The starting design is an antibody Fv that meets its target, a DUF6471 domain-containing protein from Alphaproteobacteria, mainly through the heavy-chain loops. All structures and binding outcomes here are computed predictions, not measurements.

Target: MPVDEKDWEEMVKNMLRAQMMLEGVSYAALADRLAELGIMDNELNLRNKVSRGRFTAVFFMQCMMALGADRLKMPASVEEAARKGGAQAIARAQGAEQ

Starting design: VH: QVQLQQSGPRLVRPSQTLSLTCAISGDSVTGNNVLWSWIRQSPSRGLEWLGRTLYVPYWYNDYAVSVKSRITVNPDTSRNQFTLQLNSVTPEDTALYYCARRTFDLLAFDIWGQGTLVTVSS VL: QSALTQPASVSGSPGQSITISCTGTSSEVENLKAVSWYQQHPDKAPKVLLYEDSKRASGVSSRFSGSKSGNTASLTISGLQAEDQADYHCSSFAKNRTIVFGGGTKLTVL

Predicted complex (target, then binder):
Amino acid sequence: MPVDEKDWEEMVKNMLRAQMMLEGVSYAALADRLAELGIMDNELNLRNKVSRGRFTAVFFMQCMMALGADRLKMPASVEEAARKGGAQAIARAQGAEQ
Amino acid sequence: QVQLQQSGPRLVRPSQTLSLTCAISGDSVTGNNVLWSWIRQSPSRGLEWLGRTLYVPYWYNDYAVSVKSRITVNPDTSRNQFTLQLNSVTPEDTALYYCARRTFDLLAFDIWGQGTLVTVSS
Amino acid sequence: QSALTQPASVSGSPGQSITISCTGTSSEVENLKAVSWYQQHPDKAPKVLLYEDSKRASGVSSRFSGSKSGNTASLTISGLQAEDQADYHCSSFAKNRTIVFGGGTKLTVL
Repeated sequence: MPVDEKDWEEMVKNMLRAQMMLEGVSYAALADRLAELGIMDNELNLRNKVSRGRFTAVFFMQCMMALGADRLKMPASVEEAARKGGAQAIARAQGAEQ
Repeated sequence: QVQLQQSGPRLVRPSQTLSLTCAISGDSVTGNNVLWSWIRQSPSRGLEWLGRTLYVPYWYNDYAVSVKSRITVNPDTSRNQFTLQLNSVTPEDTALYYCARRTFDLLAFDIWGQGTLVTVSS
Repeated sequence: QSALTQPASVSGSPGQSITISCTGTSSEVENLKAVSWYQQHPDKAPKVLLYEDSKRASGVSSRFSGSKSGNTASLTISGLQAEDQADYHCSSFAKNRTIVFGGGTKLTVL
């Protein structure tokens, strides 16, 4: 079955938040780092924008640069990238097999 | 409620491999925005972060410089657990070993295993 | 020794306030990042008290507060109680996606 728009949104959200976790950067700290690059935002706006997963590729790249990312590793499949654990993984496994 | 249950041998001989297992209940080793870590504690070094694994469409591992050449942290999705392997141990690896969870919301270790005291001696 | 320096011990009387410092002391921690604090009673695993410098974990008393200025973080415990007697550890993110802990501070409540 095709992956829907929400799965794509979840994938990019998870990739960005994972990079934040790896660098130990909160939304407040990300706002500070973006400001150092000349990009004005704040903790609340960043949290809302990232959580929606509908941010632009420009915004994504700005955040990854602020986080010091040196490469972007692509997921093995869109389904795995969008994996939320628990219920969604179970639902997809059941639907795909039946 | 999330719980981490540790298992593994308590005595390991020098030059052998130390292997510990951390079983996860109430959460998934492939959970979003969660890192699974190993930390040890000794009187001489205090708490020492050893390494972690993270699922972000791929397994992403990082290790402390002091052990990087000898350590592997392996997730096991089928058993919902992760393991520590530390090769070529010496008596200086004697410590109380913990597994721990770190989450995005805290950026801190919020759930810890019960601890496993491992002695490295002949 | 540790990339984060804490005093080896501190003491205080019931009802008083004490502060435990945590200072970055190596090139790996020249600028403290999100600091967390852990309480550890004898024979128990550490328990998170504070995260992101000053935010309290769920169920943690408001007697515990944290701050960070420059390369030094502080944990303050007000209204000391006997059960506060424990070891206290700070932690910070370091270079190359690593994590470091302070050497620990033993708090004695006299």

Numbering is sequential along each chain. Heavy N33, L35, R102 and F104 gather around target M21, while heavy L54, heavy Y60 and light R97 cover the neighboring L22. Heavy L107 lies along the target loop from G24 to S26, and heavy P57 and Y58 reach target P75 and K73. This design is the first reference, and any variant that improves on the reference replaces it.

## Step 1: heavy 60

The substitution is Y to I at heavy position 60, where tyrosine rests against target L22. It is predicted to strengthen binding and enters the reference. Isoleucine keeps that contact, while heavy L54 gains target A18 and heavy V56 gains target M15. The smaller side chain may let the loop settle closer to the helix.

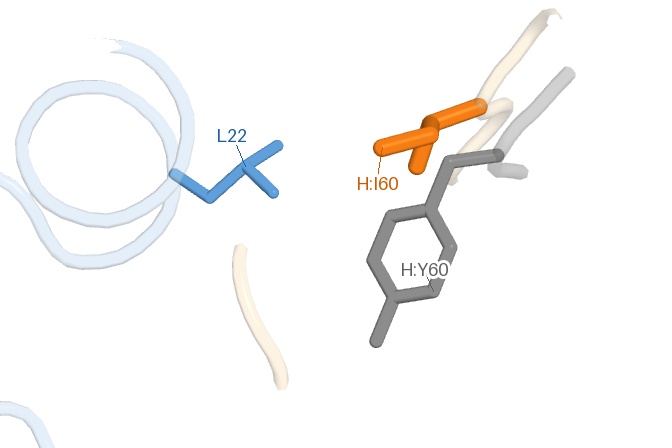
Y to I at heavy position 60 beside target L22, with the old side chain gray, the new one orange and the target blue. Each close-up shows one of several predicted models, with close polar atoms joined by dashes; some don't hold up in repeat predictions, and the text doesn't count them.

## Step 2: heavy 104

Heavy position 104, which contacts target R17, M20, M21 and Y27, changes from F to R. This is predicted to weaken binding greatly. Arginine only grazes target R17, probably because a positive charge suits neither that neighbor nor the largely nonpolar patch.

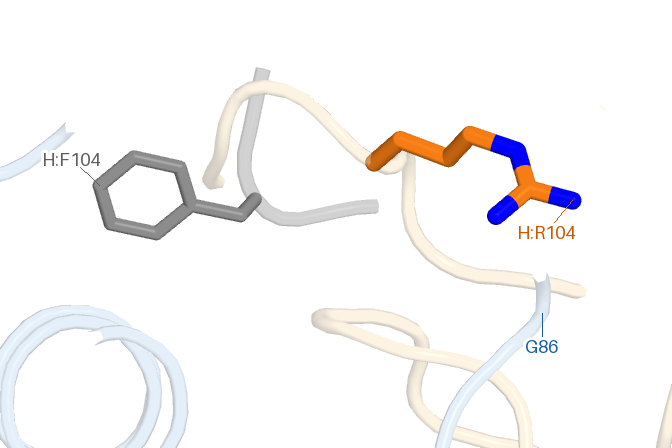
F to R at heavy position 104, with target G86 and the old binder laid onto the new pose.

## Step 3: heavy 55, 58 and 104

The heavy substitutions are Y to N at position 55, Y to F at 58 and F to Y at 104. The original residues touch target R83, K73 and the M21 patch, respectively. Binding is predicted to weaken sharply. Heavy F58 spreads its contacts but loses a hydrogen bond, N55 makes only glancing contact, and Y104 loses target M20 and Y27. The patch may tolerate a hydroxyl poorly, though that effect is not isolated.

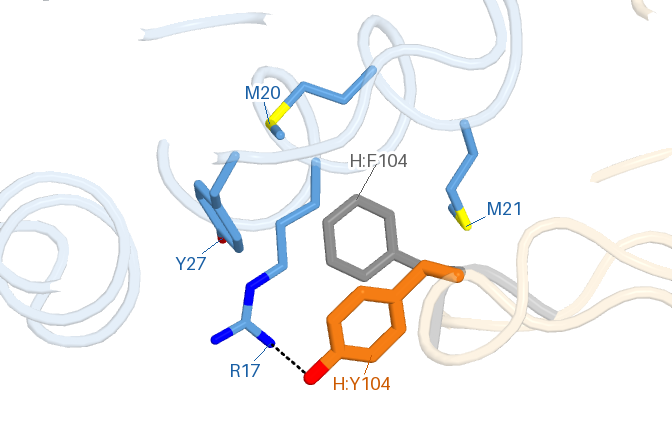
F to Y at heavy position 104, with target R17, M20, M21 and Y27.

## Step 4: light 34

A to H at light position 34 replaces a residue that just brushes target G24. The change is predicted to weaken binding severely. The variant cannot be placed reliably on the target, perhaps because there is little room here for a ring.

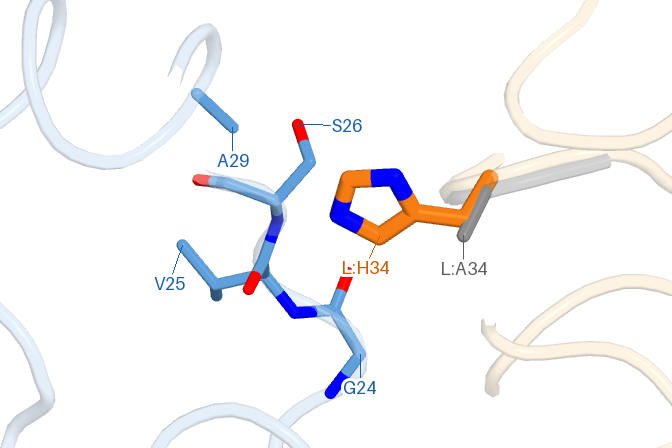
A to H at light position 34, laid onto the reference pose near target G24, V25, S26 and A29.

## Step 5: heavy 33, 57 and 58

The heavy chain takes N to V at position 33, P to L at 57 and Y to N at 58. The asparagine skims target N14, R17 and M21, the proline meets P75 and E80, and the tyrosine hydrogen-bonds to the K73 backbone. Together they are predicted to weaken binding greatly. No dependable complex emerges, so contacts cannot explain the loss.

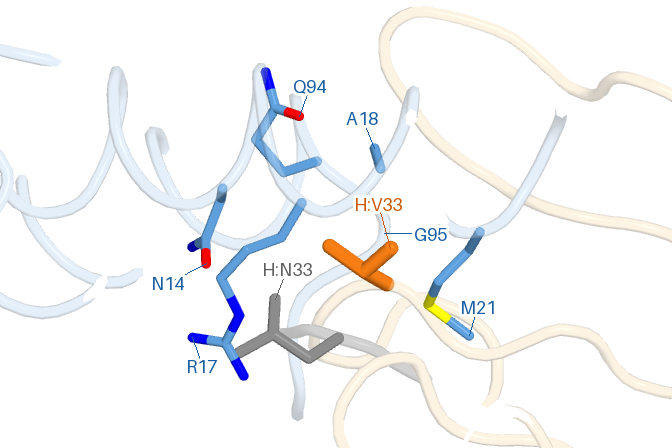
N to V at heavy position 33, near target N14, R17, A18 and M21.

## Step 6: heavy 30, 52 and 54

This step combines T to S at heavy position 30, R to I at 52 and L to V at 54. The threonine bonds to the target G86 backbone, the arginine grazes L22, and the leucine covers A18, M21 and L22. Predicted binding is about unchanged, and the reference stays. Heavy V54 loosens its contacts, but heavy S30 bonds through its backbone to target R83, and light F93 and R97 settle against target E23, possibly compensating.

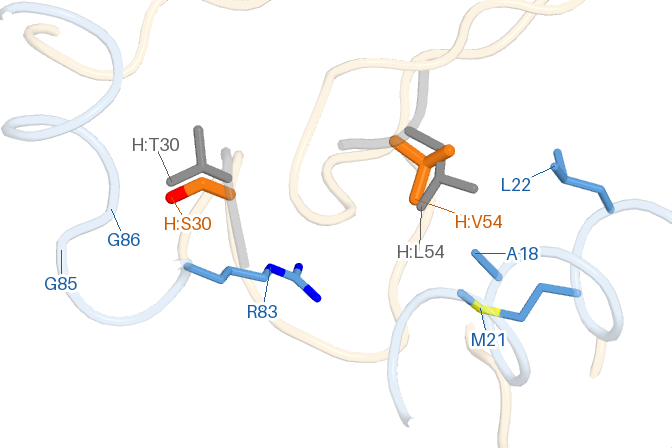
L to V at heavy position 54 and T to S at 30, with target A18, M21, L22, R83 and G86.

## Step 7: heavy 56, light 93 and 97

V to S at heavy position 56 accompanies F to L at light position 93 and R to H at light 97. The valine touches target M15 and A18, the phenylalanine meets G24, and the arginine forms a salt bridge with E23. The set is predicted to weaken binding. Heavy S56 now bonds to the target N14 backbone and light H97 to target E23, and these hydrogen bonds may not repay the lost packing and charge pairing.

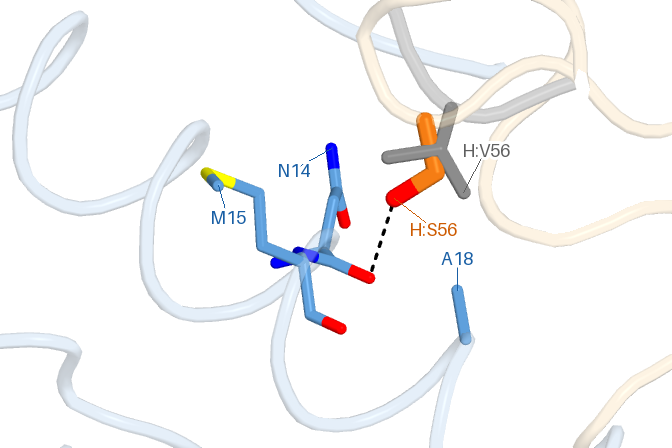
V to S at heavy position 56, with target N14, M15 and A18.

## Step 8: heavy 32, 33 and 104

The heavy substitutions are N to V at position 32, N to L at 33 and F to D at 104. Beforehand, heavy N32 hydrogen-bonds to target E10 and N14, while heavy N33 borders the patch that F104 fills. They are predicted to weaken binding substantially. Heavy L33 lies against target R17, A18 and M21, but heavy D104 gives up target M20 and Y27. Losing the ring probably contributes, as in step 2.

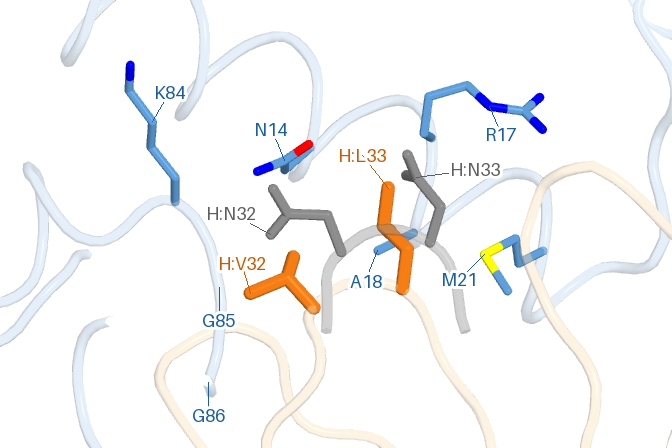
N to V at heavy position 32 and N to L at 33, with target N14, R17, A18, M21 and K84.

## Step 9: heavy 28 and 30, light 93

S to W at heavy position 28 and T to I at 30, both beside target G86, join F to N at light position 93, which touches target G24. Binding is predicted to weaken. Heavy W28 and I30 reach target I90 and A89, but heavy L54 and R102 lose target M21, and heavy L107 loses target G24. Peripheral gains seem not to offset central losses.

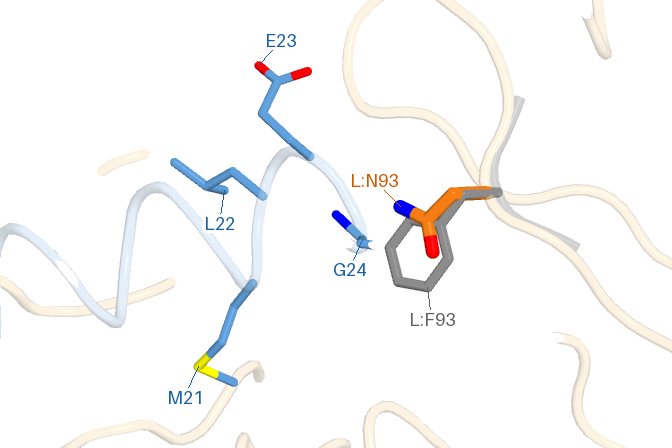
F to N at light position 93, with target M21, L22, E23 and G24.

## Step 10: heavy 30, 32 and 56

The heavy chain takes T to S at position 30, N to S at 32 and V to N at 56. The first two hydrogen-bond to target G86 and to E10 and N14, while the valine contacts M15 and A18. Predicted binding holds roughly steady, leaving the reference in place. Both serines contribute little contact, but heavy N56 keeps target A18 and bonds to the N14 backbone, which may balance the losses.

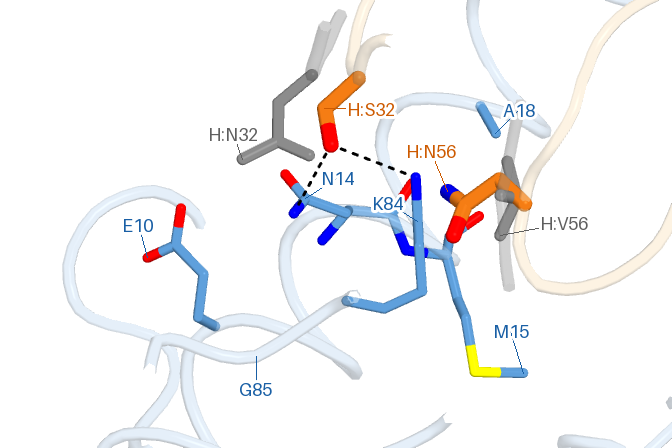
V to N at heavy position 56 and N to S at 32, with target E10, N14, M15 and A18.

## Step 11: heavy 33, 54 and 57

N to D at heavy position 33 comes with L to F at 54 and P to L at 57. The first two face the target helix around M21, and the proline meets P75 and E80. The combination is predicted to weaken binding. Heavy D33 gains a salt bridge with target R17, and heavy L57 moves toward target M15 and A18. However, heavy N32 loses its hydrogen bonds and heavy V56 loses target M15, suggesting a costly rearrangement.

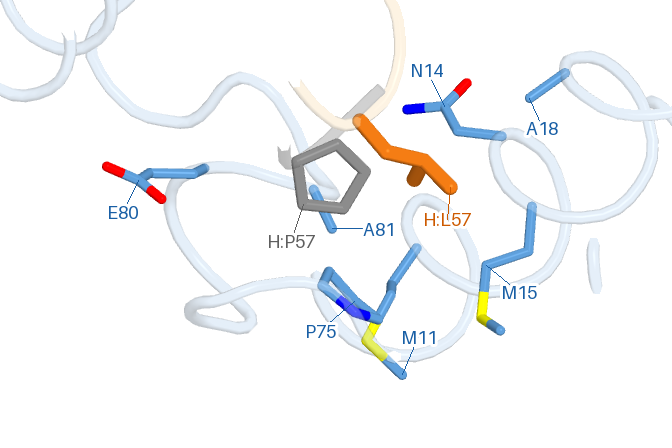
P to L at heavy position 57, with target N14, M15, A18, P75, E80 and A81.

## Step 12: heavy 57 and 102

P to F at heavy position 57 is paired with R to E at 102. The proline touches target P75 and E80, and the arginine bonds to the M21 backbone. The pair is predicted to strengthen binding, and both are carried forward. Heavy F57 adds target M11, M15, K73 and M74, while heavy E102 hardly reaches target M21. The ring's broader packing is the likelier cause, though neither substitution is tested alone.

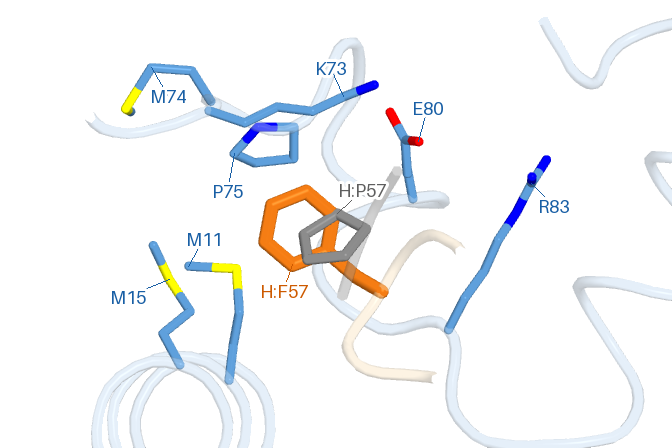
P to F at heavy position 57, with target M11, M15, K73, M74, P75 and E80.

## Step 13: heavy 30 and 56, light 52

The substitutions are T to Y at heavy position 30, V to F at heavy 56 and E to L at light 52. The threonine touches target G85, the valine meets N14 and M15, and the glutamate hydrogen-bonds to S26. This is predicted to weaken binding. The binder shifts, the S26 bond disappears, and light K55 approaches the like-charged target R47. Added bulk may displace the interface.

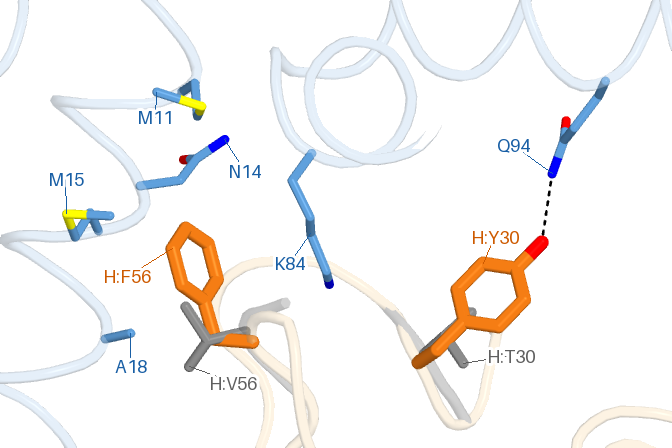
V to F at heavy position 56 and T to Y at 30, near target N14, M15, A18 and K84, with the old binder laid onto the new pose.

## Step 14: heavy 32, 35 and 102

The heavy chain takes N to S at position 32, L to I at 35 and E to F at 102. The asparagine bonds to target E10 and N14, the leucine rests on M21, and the glutamate grazes it. Binding is predicted to strengthen, and all three join the reference. Heavy S32 lacks those bonds, but heavy I35 and F102 both contact target M21. Replacing a charge beside methionine with a nonpolar ring plausibly helps, although the contributions cannot be separated.

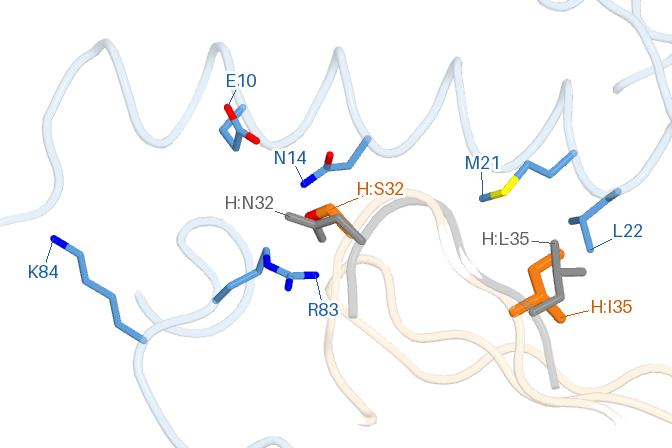
N to S at heavy position 32 and L to I at 35, with target E10, N14, M21 and R83.

## Step 15: heavy 57 and 102

F to V at heavy position 57 and F to M at 102 replace the rings on the target M15 and M74 patch and on M21. These substitutions are predicted to weaken binding. Heavy V57 keeps only target M11 and P75, and heavy M102 makes no lasting contact, so reduced packing is the likely cost.

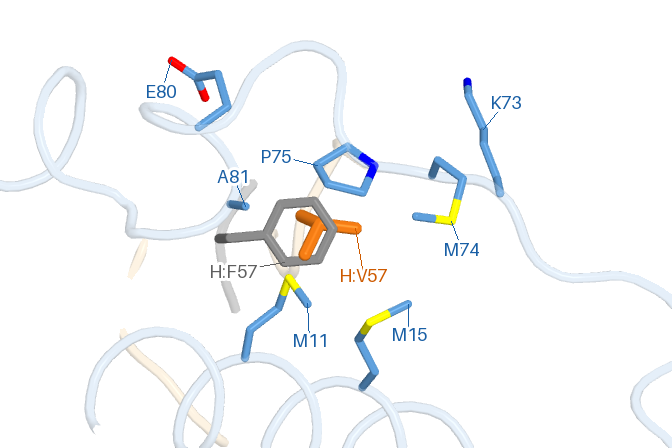
F to V at heavy position 57, with target M11, M15, K73, M74, P75 and E80.

## Step 16: heavy 52 and 107

R to S at heavy position 52 accompanies L to A at 107. The arginine touches target L22 and bonds to its backbone, and the leucine spans M21, G24, V25 and S26. The pair is predicted to weaken binding greatly. The variant has no reliable placement, possibly because the shorter side chains withdraw central support.

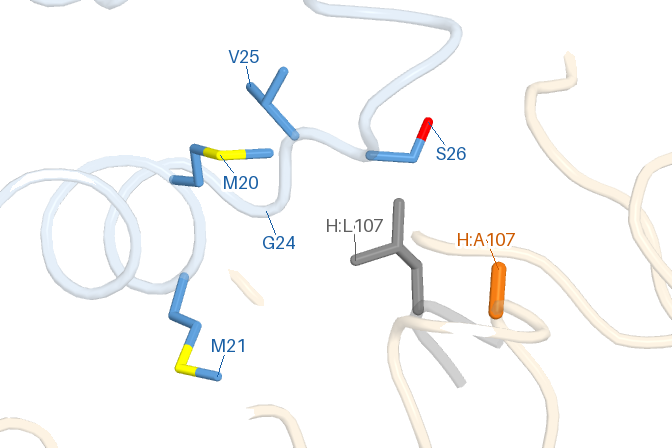
L to A at heavy position 107, with target M20, M21, G24, V25 and S26.

## The resulting design

The step 14 variant is the best overall and is predicted to bind far better than the start, with a confidently modeled interface. Its substitutions give heavy S32, I35, F57, I60 and F102.

Final design: VH: QVQLQQSGPRLVRPSQTLSLTCAISGDSVTGSNVIWSWIRQSPSRGLEWLGRTLYVFYWINDYAVSVKSRITVNPDTSRNQFTLQLNSVTPEDTALYYCARFTFDLLAFDIWGQGTLVTVSS VL: QSALTQPASVSGSPGQSITISCTGTSSEVENLKAVSWYQQHPDKAPKVLLYEDSKRASGVSSRFSGSKSGNTASLTISGLQAEDQADYHCSSFAKNRTIVFGGGTKLTVL

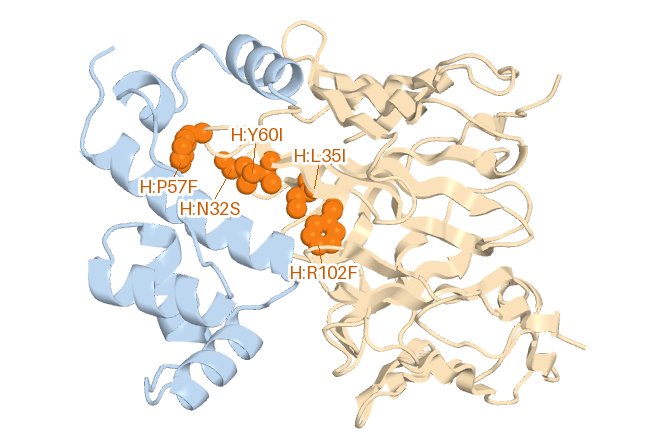
The whole final complex, with the target pale blue, the binder pale orange and side chains that differ from the start as orange spheres.

The predictions favor nonpolar cover for target M21 and L22, supplied by phenylalanine at heavy 102 and 104 and aliphatic side chains at heavy 35, 54, 60 and 107. They also favor an aromatic ring at heavy 57, against target M11, M15 and M74. Around this core, heavy R52 and light E52 provide hydrogen bonds to the target L22 backbone and S26.

The clearest things to avoid are a charge at heavy 104 and a bulky residue such as histidine at light 34. Combined substitutions also argue, less directly, against shortening heavy 52 and 107 together, removing the rings at heavy 57 and 102, or gaining peripheral contacts at the expense of those around target M21.